The target is a DUF2977 domain-containing protein from Lactobacillaceae.

Target sequence: MQLLINNQQAIIGYVTVGSADQGIEYTGTLPDGFEENFKPSFYLFQNGTIIANPNYVTPVEPTPDSRPTPEQESLTAMAQQVAEQQKHIASLEQALTALVEEGAKS

Starting minibinder: GSKKEKVLEEMAERFKENPKSYPQLVVNGPPLKGGGQRVQVAIIDKDSGKTPTFTEYVDFDSVEERKRFEKRLEELYEEANQ

Predicted starting complex, target first:
Amino acid sequence: MQLLINNQQAIIGYVTVGSADQGIEYTGTLPDGFEENFKPSFYLFQNGTIIANPNYVTPVEPTPDSRPTPEQESLTAMAQQVAEQQKHIASLEQALTALVEEGAKS
Amino acid sequence: GSKKEKVLEEMAERFKENPKSYPQLVVNGPPLKGGGQRVQVAIIDKDSGKTPTFTEYVDFDSVEERKRFEKRLEELYEEANQ
């Protein structure tokens, strides 16, 4: 299991299949009901262990059932931005290749 | 079929088409009403700098349902990479 941890040592997600670049491998004991009770920031990762976050605050507004959390949105937005930039780079590379080929034919 | 089955079929087809891809599942949302989980389901392509080529949010009614989905997904991935 890999843990996704923010700069406050709060666990904001966990990877169940595959791996994530920011993921920290964890093979230790999980608190009882960890997966059933999990919420972003509900647990901390400190000293190689998972503990309850004593400073956890329940969100004021309920999260819509079909909407991602702010952390999910940030991770998704970064991935989409990189993919869009790679598409732009590929398009520029194709345009550059076509320009070079046109010049060589001349 | 269900959304979960459609996601498995789509991922299985993509694994066959790109053997350098791999699945990623991330639990990063609050519990759903009724105790379910929303999971980010993705395919990562190592050649594209680990950018997802497929992303979907799937709602599971329980942790047990998610784990059954994971087993099935891993089986399909292993079958595609044999």
């Amino acid at each position: 299991m890999q843990l996704l941890i923010n700069n406050q040592q709060a666990i904001i997600g966990y990877v169940t299949v595959g791996s994530a670049d920011q993921g920290i491998e964890y093979t230790g004991t999980l608190p009882d009901g960890f997966e059933e009770n999990f919420k972003p920031s509900f647990y901390l990762f400190q000293n190689g262990t998972i503990i309850a976050n004593p400073n956890y605050v329940t969100p004021v507004e309920p999260t819509p059932d079909s909407r991602p959390t702010p952390e999910q949105e940030s991770l998704t937005a970064m991935a989409q931005q990189v993919a869009e930039q790679q598409k732009h780079i590929a398009s520029l590379e194709q345009a550059l290749t076509a320009l070079v080929e046109e010049g060589a034919k001349s | 079929g269900s959304k979960k089955e459609k996601v498995l079929e789509e991922m299985a087809e993509r694994f066959k088409e790109n053997p350098k891809s791999y699945p990623q599942l991330v639990v990063n949302g609050p519990p759903l009403k009724g105790g379910g989980q929303r999971v980010q389901v993705a395919i990562i392509d190592k050649d594209s700098g680990k950018t997802p080529t497929f992303t979907e949010y799937v709602d599971f009614d329980s942790v047990e349902e998610r784990k059954r989905f994971e087993k099935r997904l891993e089986e399909l991935y292993e079958e595609a990479n044999q």

Every structure and outcome here reflects how a prediction model sees the interface, and none comes from a lab measurement.

## Trial 1: L25Y and P30W

With L25Y and P30W, predicted binding is sharply reduced from that of the starting design, the first reference. Binder L25, in strand 1, forms backbone hydrogen bonds with target T16 and V17 and rests against V17, while loop residue P30 grazes target F38, K39, P40 and T69. The variant cannot be placed reliably on the target. Either aromatic ring may be too bulky, but their effects cannot be separated.

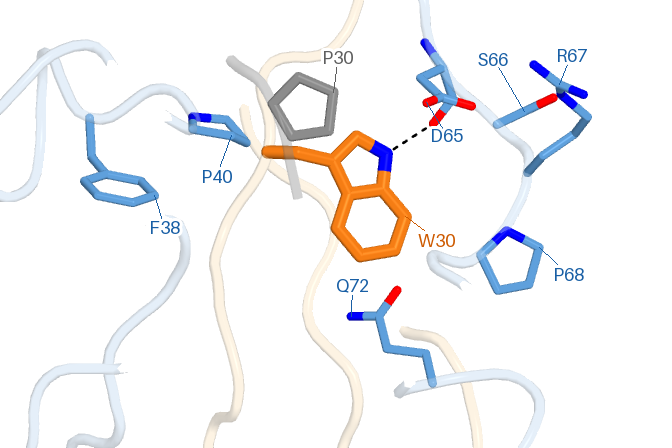
P30W near target F38, P40 and D65 to P68, with the old side chain gray, the new one orange and target residues blue. The close-ups each come from a single predicted structure, whose polar contacts are dashed; only those that persist from model to model count as bonds in the text.

## Trial 2: N28L and V63D

Swapping in N28L and V63D leaves predicted binding essentially unchanged. In the binder's loop, L28 gives up asparagine's hydrogen bond to target Q72 and only skims I12, F38 and P40. In helix 2, V63 lies against target E35 and E36, where D63 now brings a like charge. The binder repositions, and new contacts from its V26 and P30 to target L4 and K39 may offset these costs.

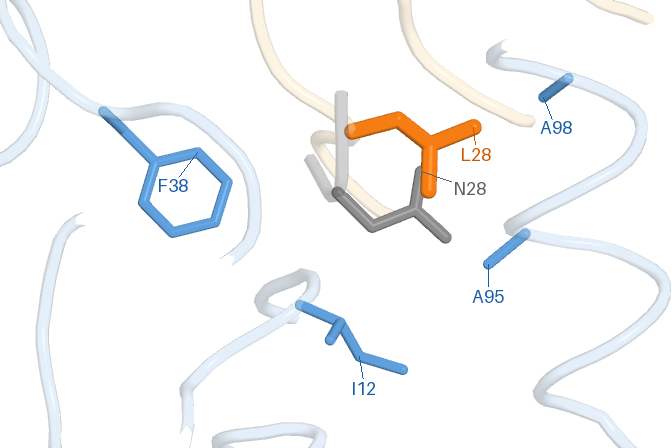
N28L with target I12 and F38, the old binder overlaid on the new pose.

## Trial 3: P30V and P52V

The pair P30V and P52V underperforms by a wide margin in silico. Both binder prolines sit in loops and touch the target lightly, P52 at A79, and the variant has no dependable binding mode. Such faint contacts do not explain the result. Proline restricts the backbone, so one or both loops may have lost a useful shape.

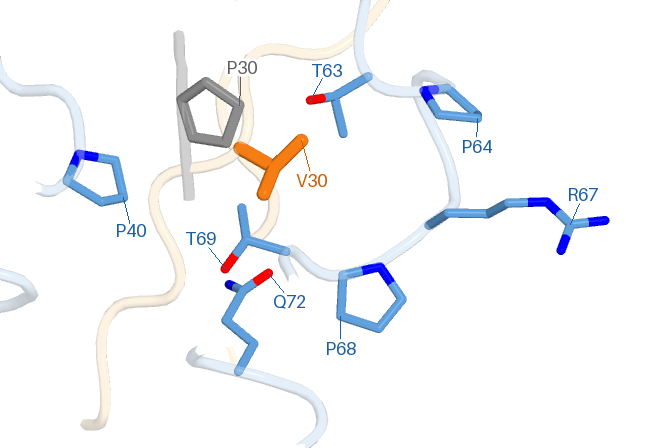
P30V near target P40, P64 and P68, the variant overlaid on the earlier pose.

## Trial 4: L25I and T51V

With L25I and T51V the modelled interface improves, and this design becomes the reference. Binder I25 keeps the backbone pairing with target T16 and V17 and the side-chain contact with V17. In the loop, V51 loses threonine's faint contact with target V82 and Q86. Elsewhere, binder P31 gains target N37, and binder R38 loses a hydrogen bond to the backbone of target R67. Isoleucine's β-branch suits strands and may steady the pairing, though neither swap is tested alone.

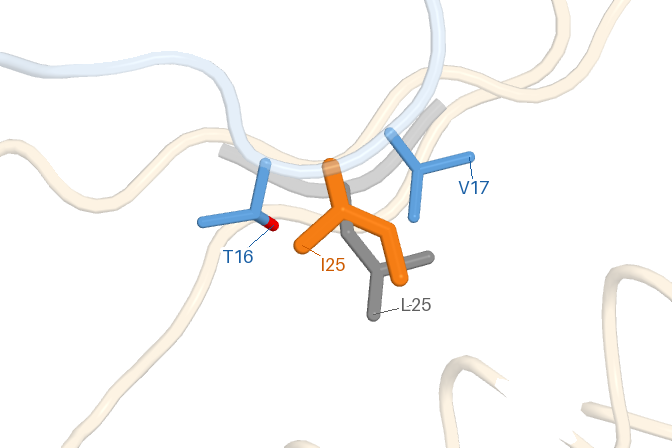
L25I beside target T16 and V17.

## Trial 5: V27N

V27N is predicted to weaken binding. Binder V27, in strand 1, pairs with the backbone of target Y14 and leans against that residue. Asparagine keeps both interactions and adds hydrogen bonds to T16 and the Y14 backbone, but the binder moves, its P31 leaving target N37 and its Q37 losing a hydrogen bond to Y14. Valine's branched, strand-favoring shape may be worth more than the added bonds.

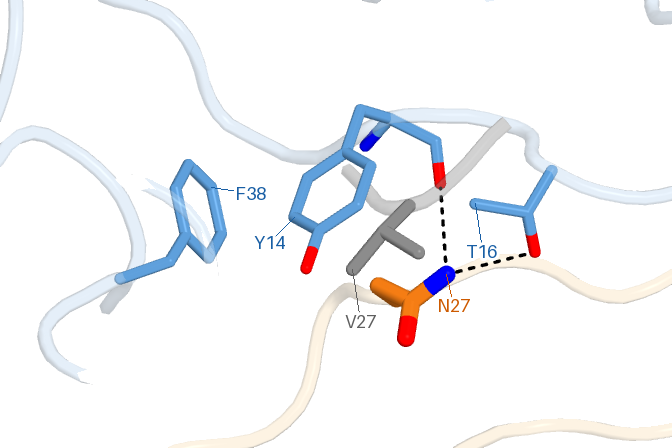
V27N among target Y14, T16 and F38.

## Trial 6: V26A and R38Y

Together, V26A and R38Y reduce predicted binding. In binder strand 1, A26 still brushes target Y14 and V15 but no longer reaches L4. In strand 2, R38 lightly touches target S66 and P68, and tyrosine is just as loosely engaged, at P68 and Q72. The binder resettles and its P31 loses target N37. Either alanine's weaker strand preference or the loss of arginine's flexible, charged side chain could be responsible.

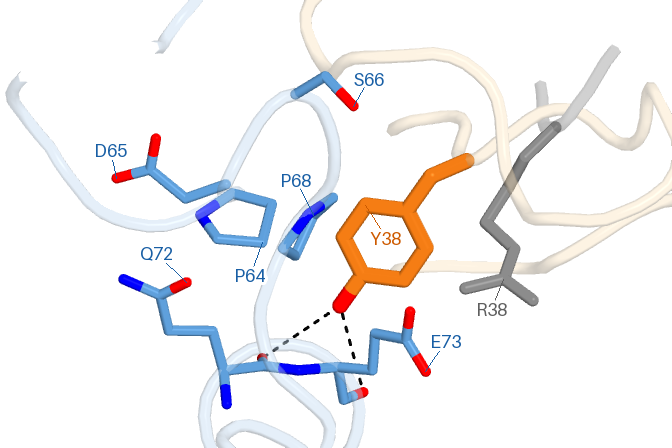
R38Y near target S66, P68 and Q72.

## Trial 7: Q24K

The modelled interface deteriorates with Q24K. Binder Q24, in strand 1, hydrogen-bonds to the backbone of target S19. Lysine only skirts V15 and the stretch from V17 to A20, and the binding position changes. Glutamine's amide can both donate and accept hydrogen bonds, and probably fits this loop backbone better than lysine's charged tip.

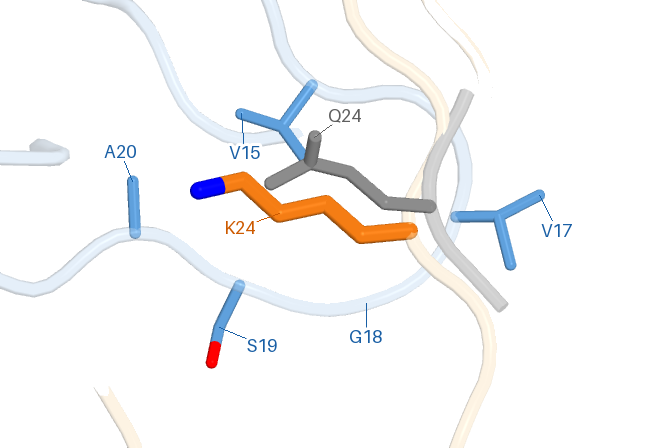
Q24K beside target V15 and V17 to A20.

## Trial 8: V26I

V26I makes no clear difference in silico, so the reference stays. The longer side chain turns binder strand 1's light contact with target L4 and V15 into real packing, with some movement of the binder. This hydrophobic patch seems to have room for another methylene without rewarding it.

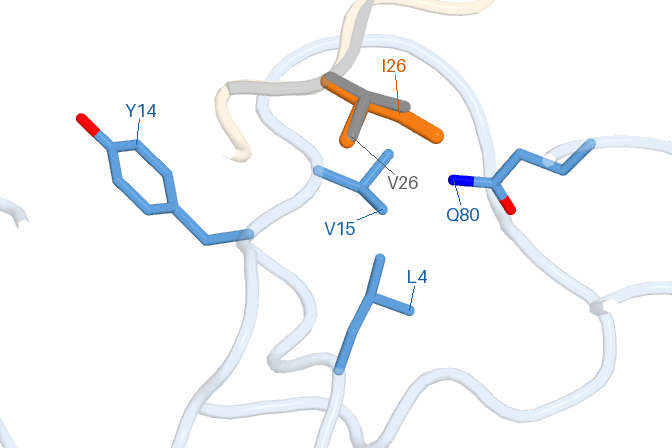
V26I with target L4, Y14 and V15, the old binder overlaid on the new pose.

## Trial 9: R66K

Predicted binding holds steady with R66K. From binder helix 2, arginine forms a salt bridge with target E35 and a hydrogen bond with Y14, and lysine keeps only the salt bridge. The binder adjusts, and its R38 regains the bond to the backbone of target R67. That may compensate, or the positive charge may be all this position needs.

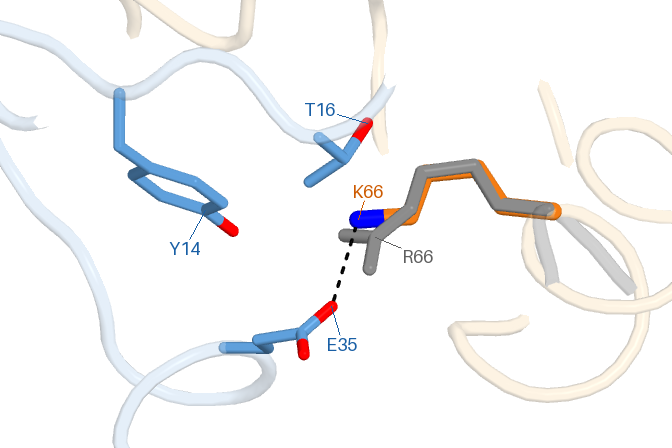
R66K with target Y14, T16 and E35, the old binder overlaid on the new pose.

## Trial 10: P23L and Q40D

A design carrying P23L and Q40D underperforms the reference in silico. Binder position 23, in strand 1, contacts target V17 as either proline or leucine, and position 40, in strand 2, has no lasting target contact in either form. The binder shifts, and its R66 loses the hydrogen bond to target Y14. The swapped residues' contacts offer no explanation, but lost proline rigidity or aspartate's poor fit to strands might.

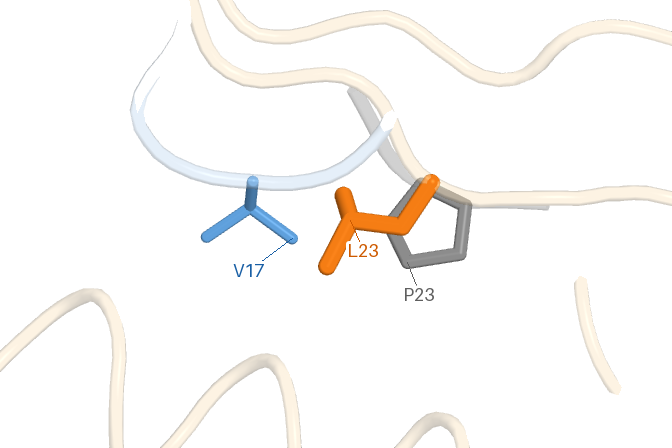
P23L beside target V17, the old binder overlaid on the new pose.

## Trial 11: V27A

Predicted binding is reduced by V27A. Alanine retains the backbone pairing and some packing with target Y14, yet the binder moves. Its Y57 gains target P68, while its P31 and Q37 lose target N37 and Y14, as they do with asparagine. Both a small and a polar unbranched-at-β residue now fall short, which suggests that valine's shape helps hold strand 1 in place.

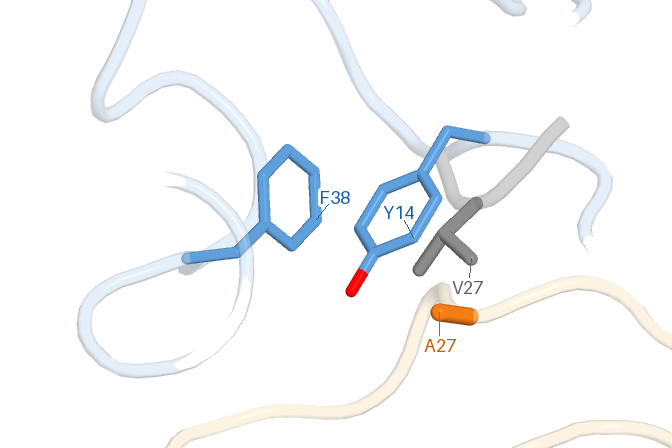
V27A beside target Y14 and F38.

## Trial 12: K67R

With K67R, predicted binding is about the same. This residue of binder helix 2 forms a salt bridge with target E35 before and after the swap, and other contacts are undisturbed. The glutamate appears to accept either positive side chain.

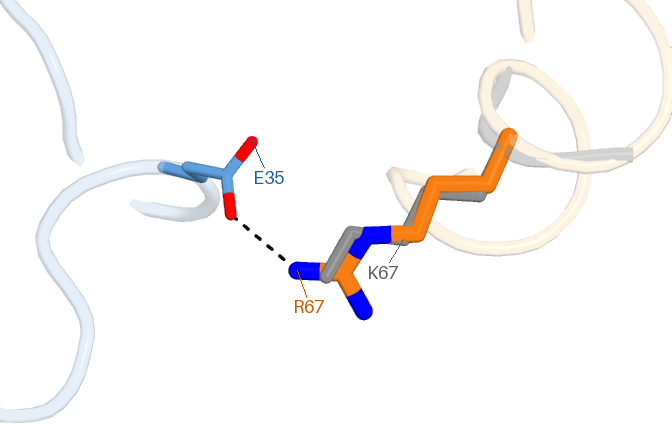
K67R facing target E35.

## Trial 13: P30Q and Y57T

P30Q and Y57T leave the modelled interface neither better nor worse. In the reference, binder P30 sits against target K39, whereas glutamine only grazes K39, P40, Y56 and Q72. In strand 3, threonine drops Y57's slight contact with target Q72. The binder moves and its P31 loses target N37 at no evident cost. Proline is therefore not indispensable at 30, at least in this pairing.

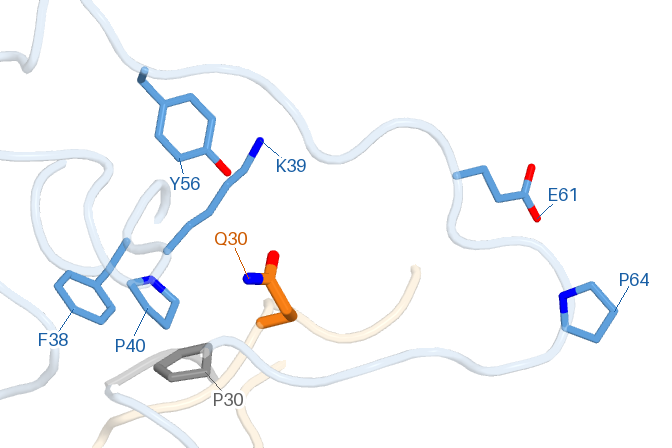
P30Q near target K39, P40 and Y56.

## Trial 14: I25F and V26A

Combining I25F and V26A is predicted to weaken binding. Binder F25 preserves the backbone bonds to target T16 and V17 and still meets V17, while A26 again falls short of target L4. As the binder shifts, its R66 trades the hydrogen bond to target Y14 for packing against T16. Both swaps remove a β-branched residue from strand 1, a plausible cause, though V26A is never tested alone.

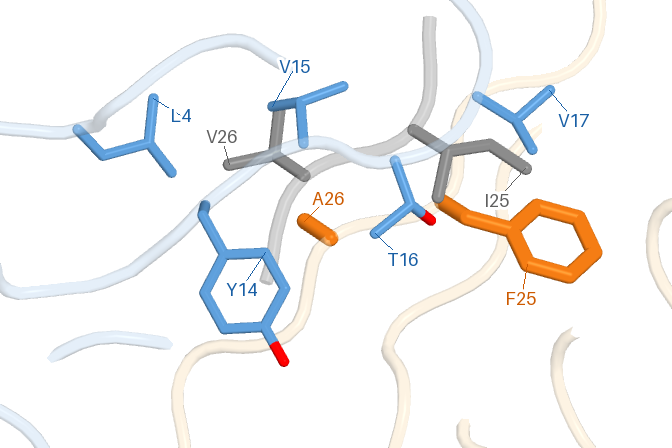
I25F and V26A along target L4 and Y14 to V17.

## Trial 15: I25Y and P31Y

The modelled interface deteriorates severely with I25Y and P31Y. In the reference, binder I25 pairs with target T16 and V17, and loop residue P31 nestles against target N37 and K39. The variant finds no convincing placement. Tyrosine at 25 also appears in trial 1, which makes it a suspect, but each time a loop proline is replaced too.

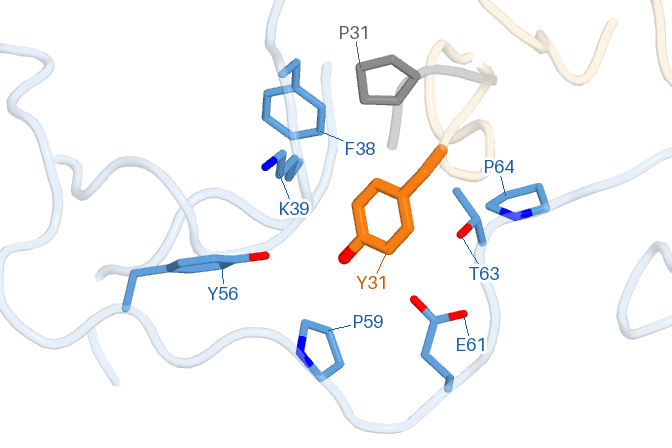
P31Y near target F38, K39 and Y56, the variant overlaid on the earlier pose.

## Trial 16: T55M

T55M outperforms the reference in silico and replaces it. T55, in binder strand 3, has no persistent contact with the target. Methionine reaches L75 on the target's helix, and a backbone hydrogen bond forms with target T76. Binder R38 also recovers its bond to the backbone of target R67. The long, flexible, nonpolar side chain probably helps by covering a leucine that threonine cannot reach.

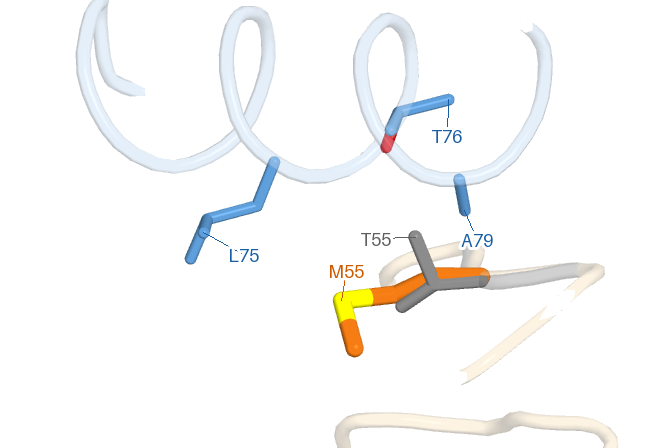
T55M with target L75, T76 and A79, the old binder overlaid on the new pose.

## Trial 17: P52W

P52W lowers predicted binding. In the binder's loop, proline just brushes target A79 and V82, whereas tryptophan presses against L75. Meanwhile binder Q37 loses its hydrogen bonds to target Y14 and the E35 backbone. Replacing proline may alter the loop enough to disturb other contacts, outweighing the added packing.

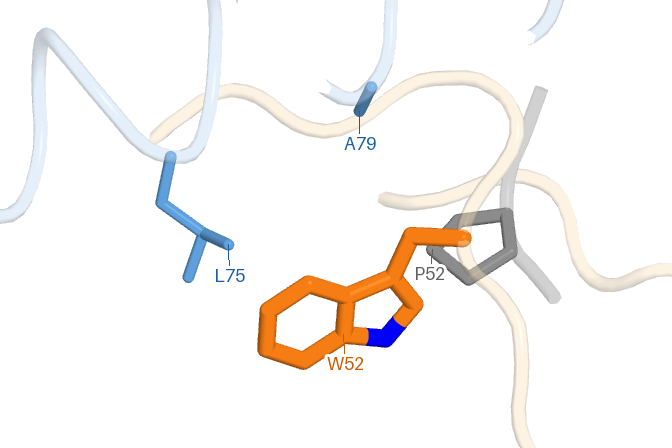
P52W near target L75 and A79.

## Trial 18: V27T

Predicted binding is effectively unchanged by V27T, and the swap is not carried forward. Threonine keeps the backbone pairing and packing with target Y14. Binder Q37 loses its hydrogen bond to Y14, so that loss alone is unlikely to explain the asparagine and alanine results. Threonine shares valine's β-branch, suggesting that shape matters more than polarity here.

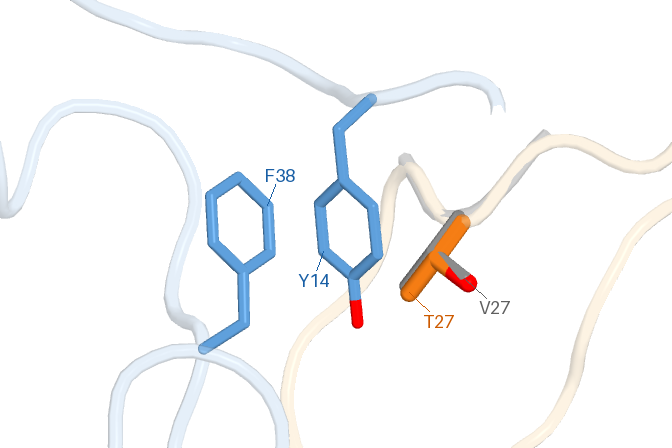
V27T beside target Y14 and F38.

## What the predictions favor

The best design carries L25I, T51V and T55M. It outperforms the starting design in silico, and its interface is predicted with confidence.

Final minibinder: GSKKEKVLEEMAERFKENPKSYPQIVVNGPPLKGGGQRVQVAIIDKDSGKVPTFMEYVDFDSVEERKRFEKRLEELYEEANQ

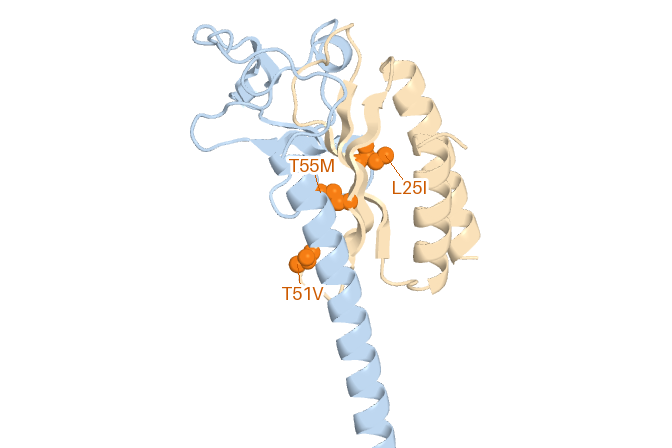
The final complex, with the target pale blue, the binder pale orange and side chains that differ from the start as orange spheres.

The predictions favor a binder strand paired with target Y14 to V17 and built from β-branched residues: isoleucine at 25, valine or isoleucine at 26, and valine or threonine at 27. Glutamine at 24 is preferred to lysine beside the backbone of target S19.

Along the target's helix, methionine at binder position 55 covers L75 and gives the only predicted gain traceable to a single swap. In the final model, binder V51 and T53 extend this contact to target V82 and A83, and binder Q37 and R38 bond to the target backbone at E35 and D65 to R67. Binder positions 66 and 67 supply positive charge to target E35, and each accepts lysine or arginine.

The predictions argue against asparagine or alanine at 27 and tryptophan at 52. Aromatics at 25, alanine at 26 and replacements of prolines 23 and 31 also look risky, although that evidence comes only from paired swaps. Added contacts alone do not ensure better predicted binding.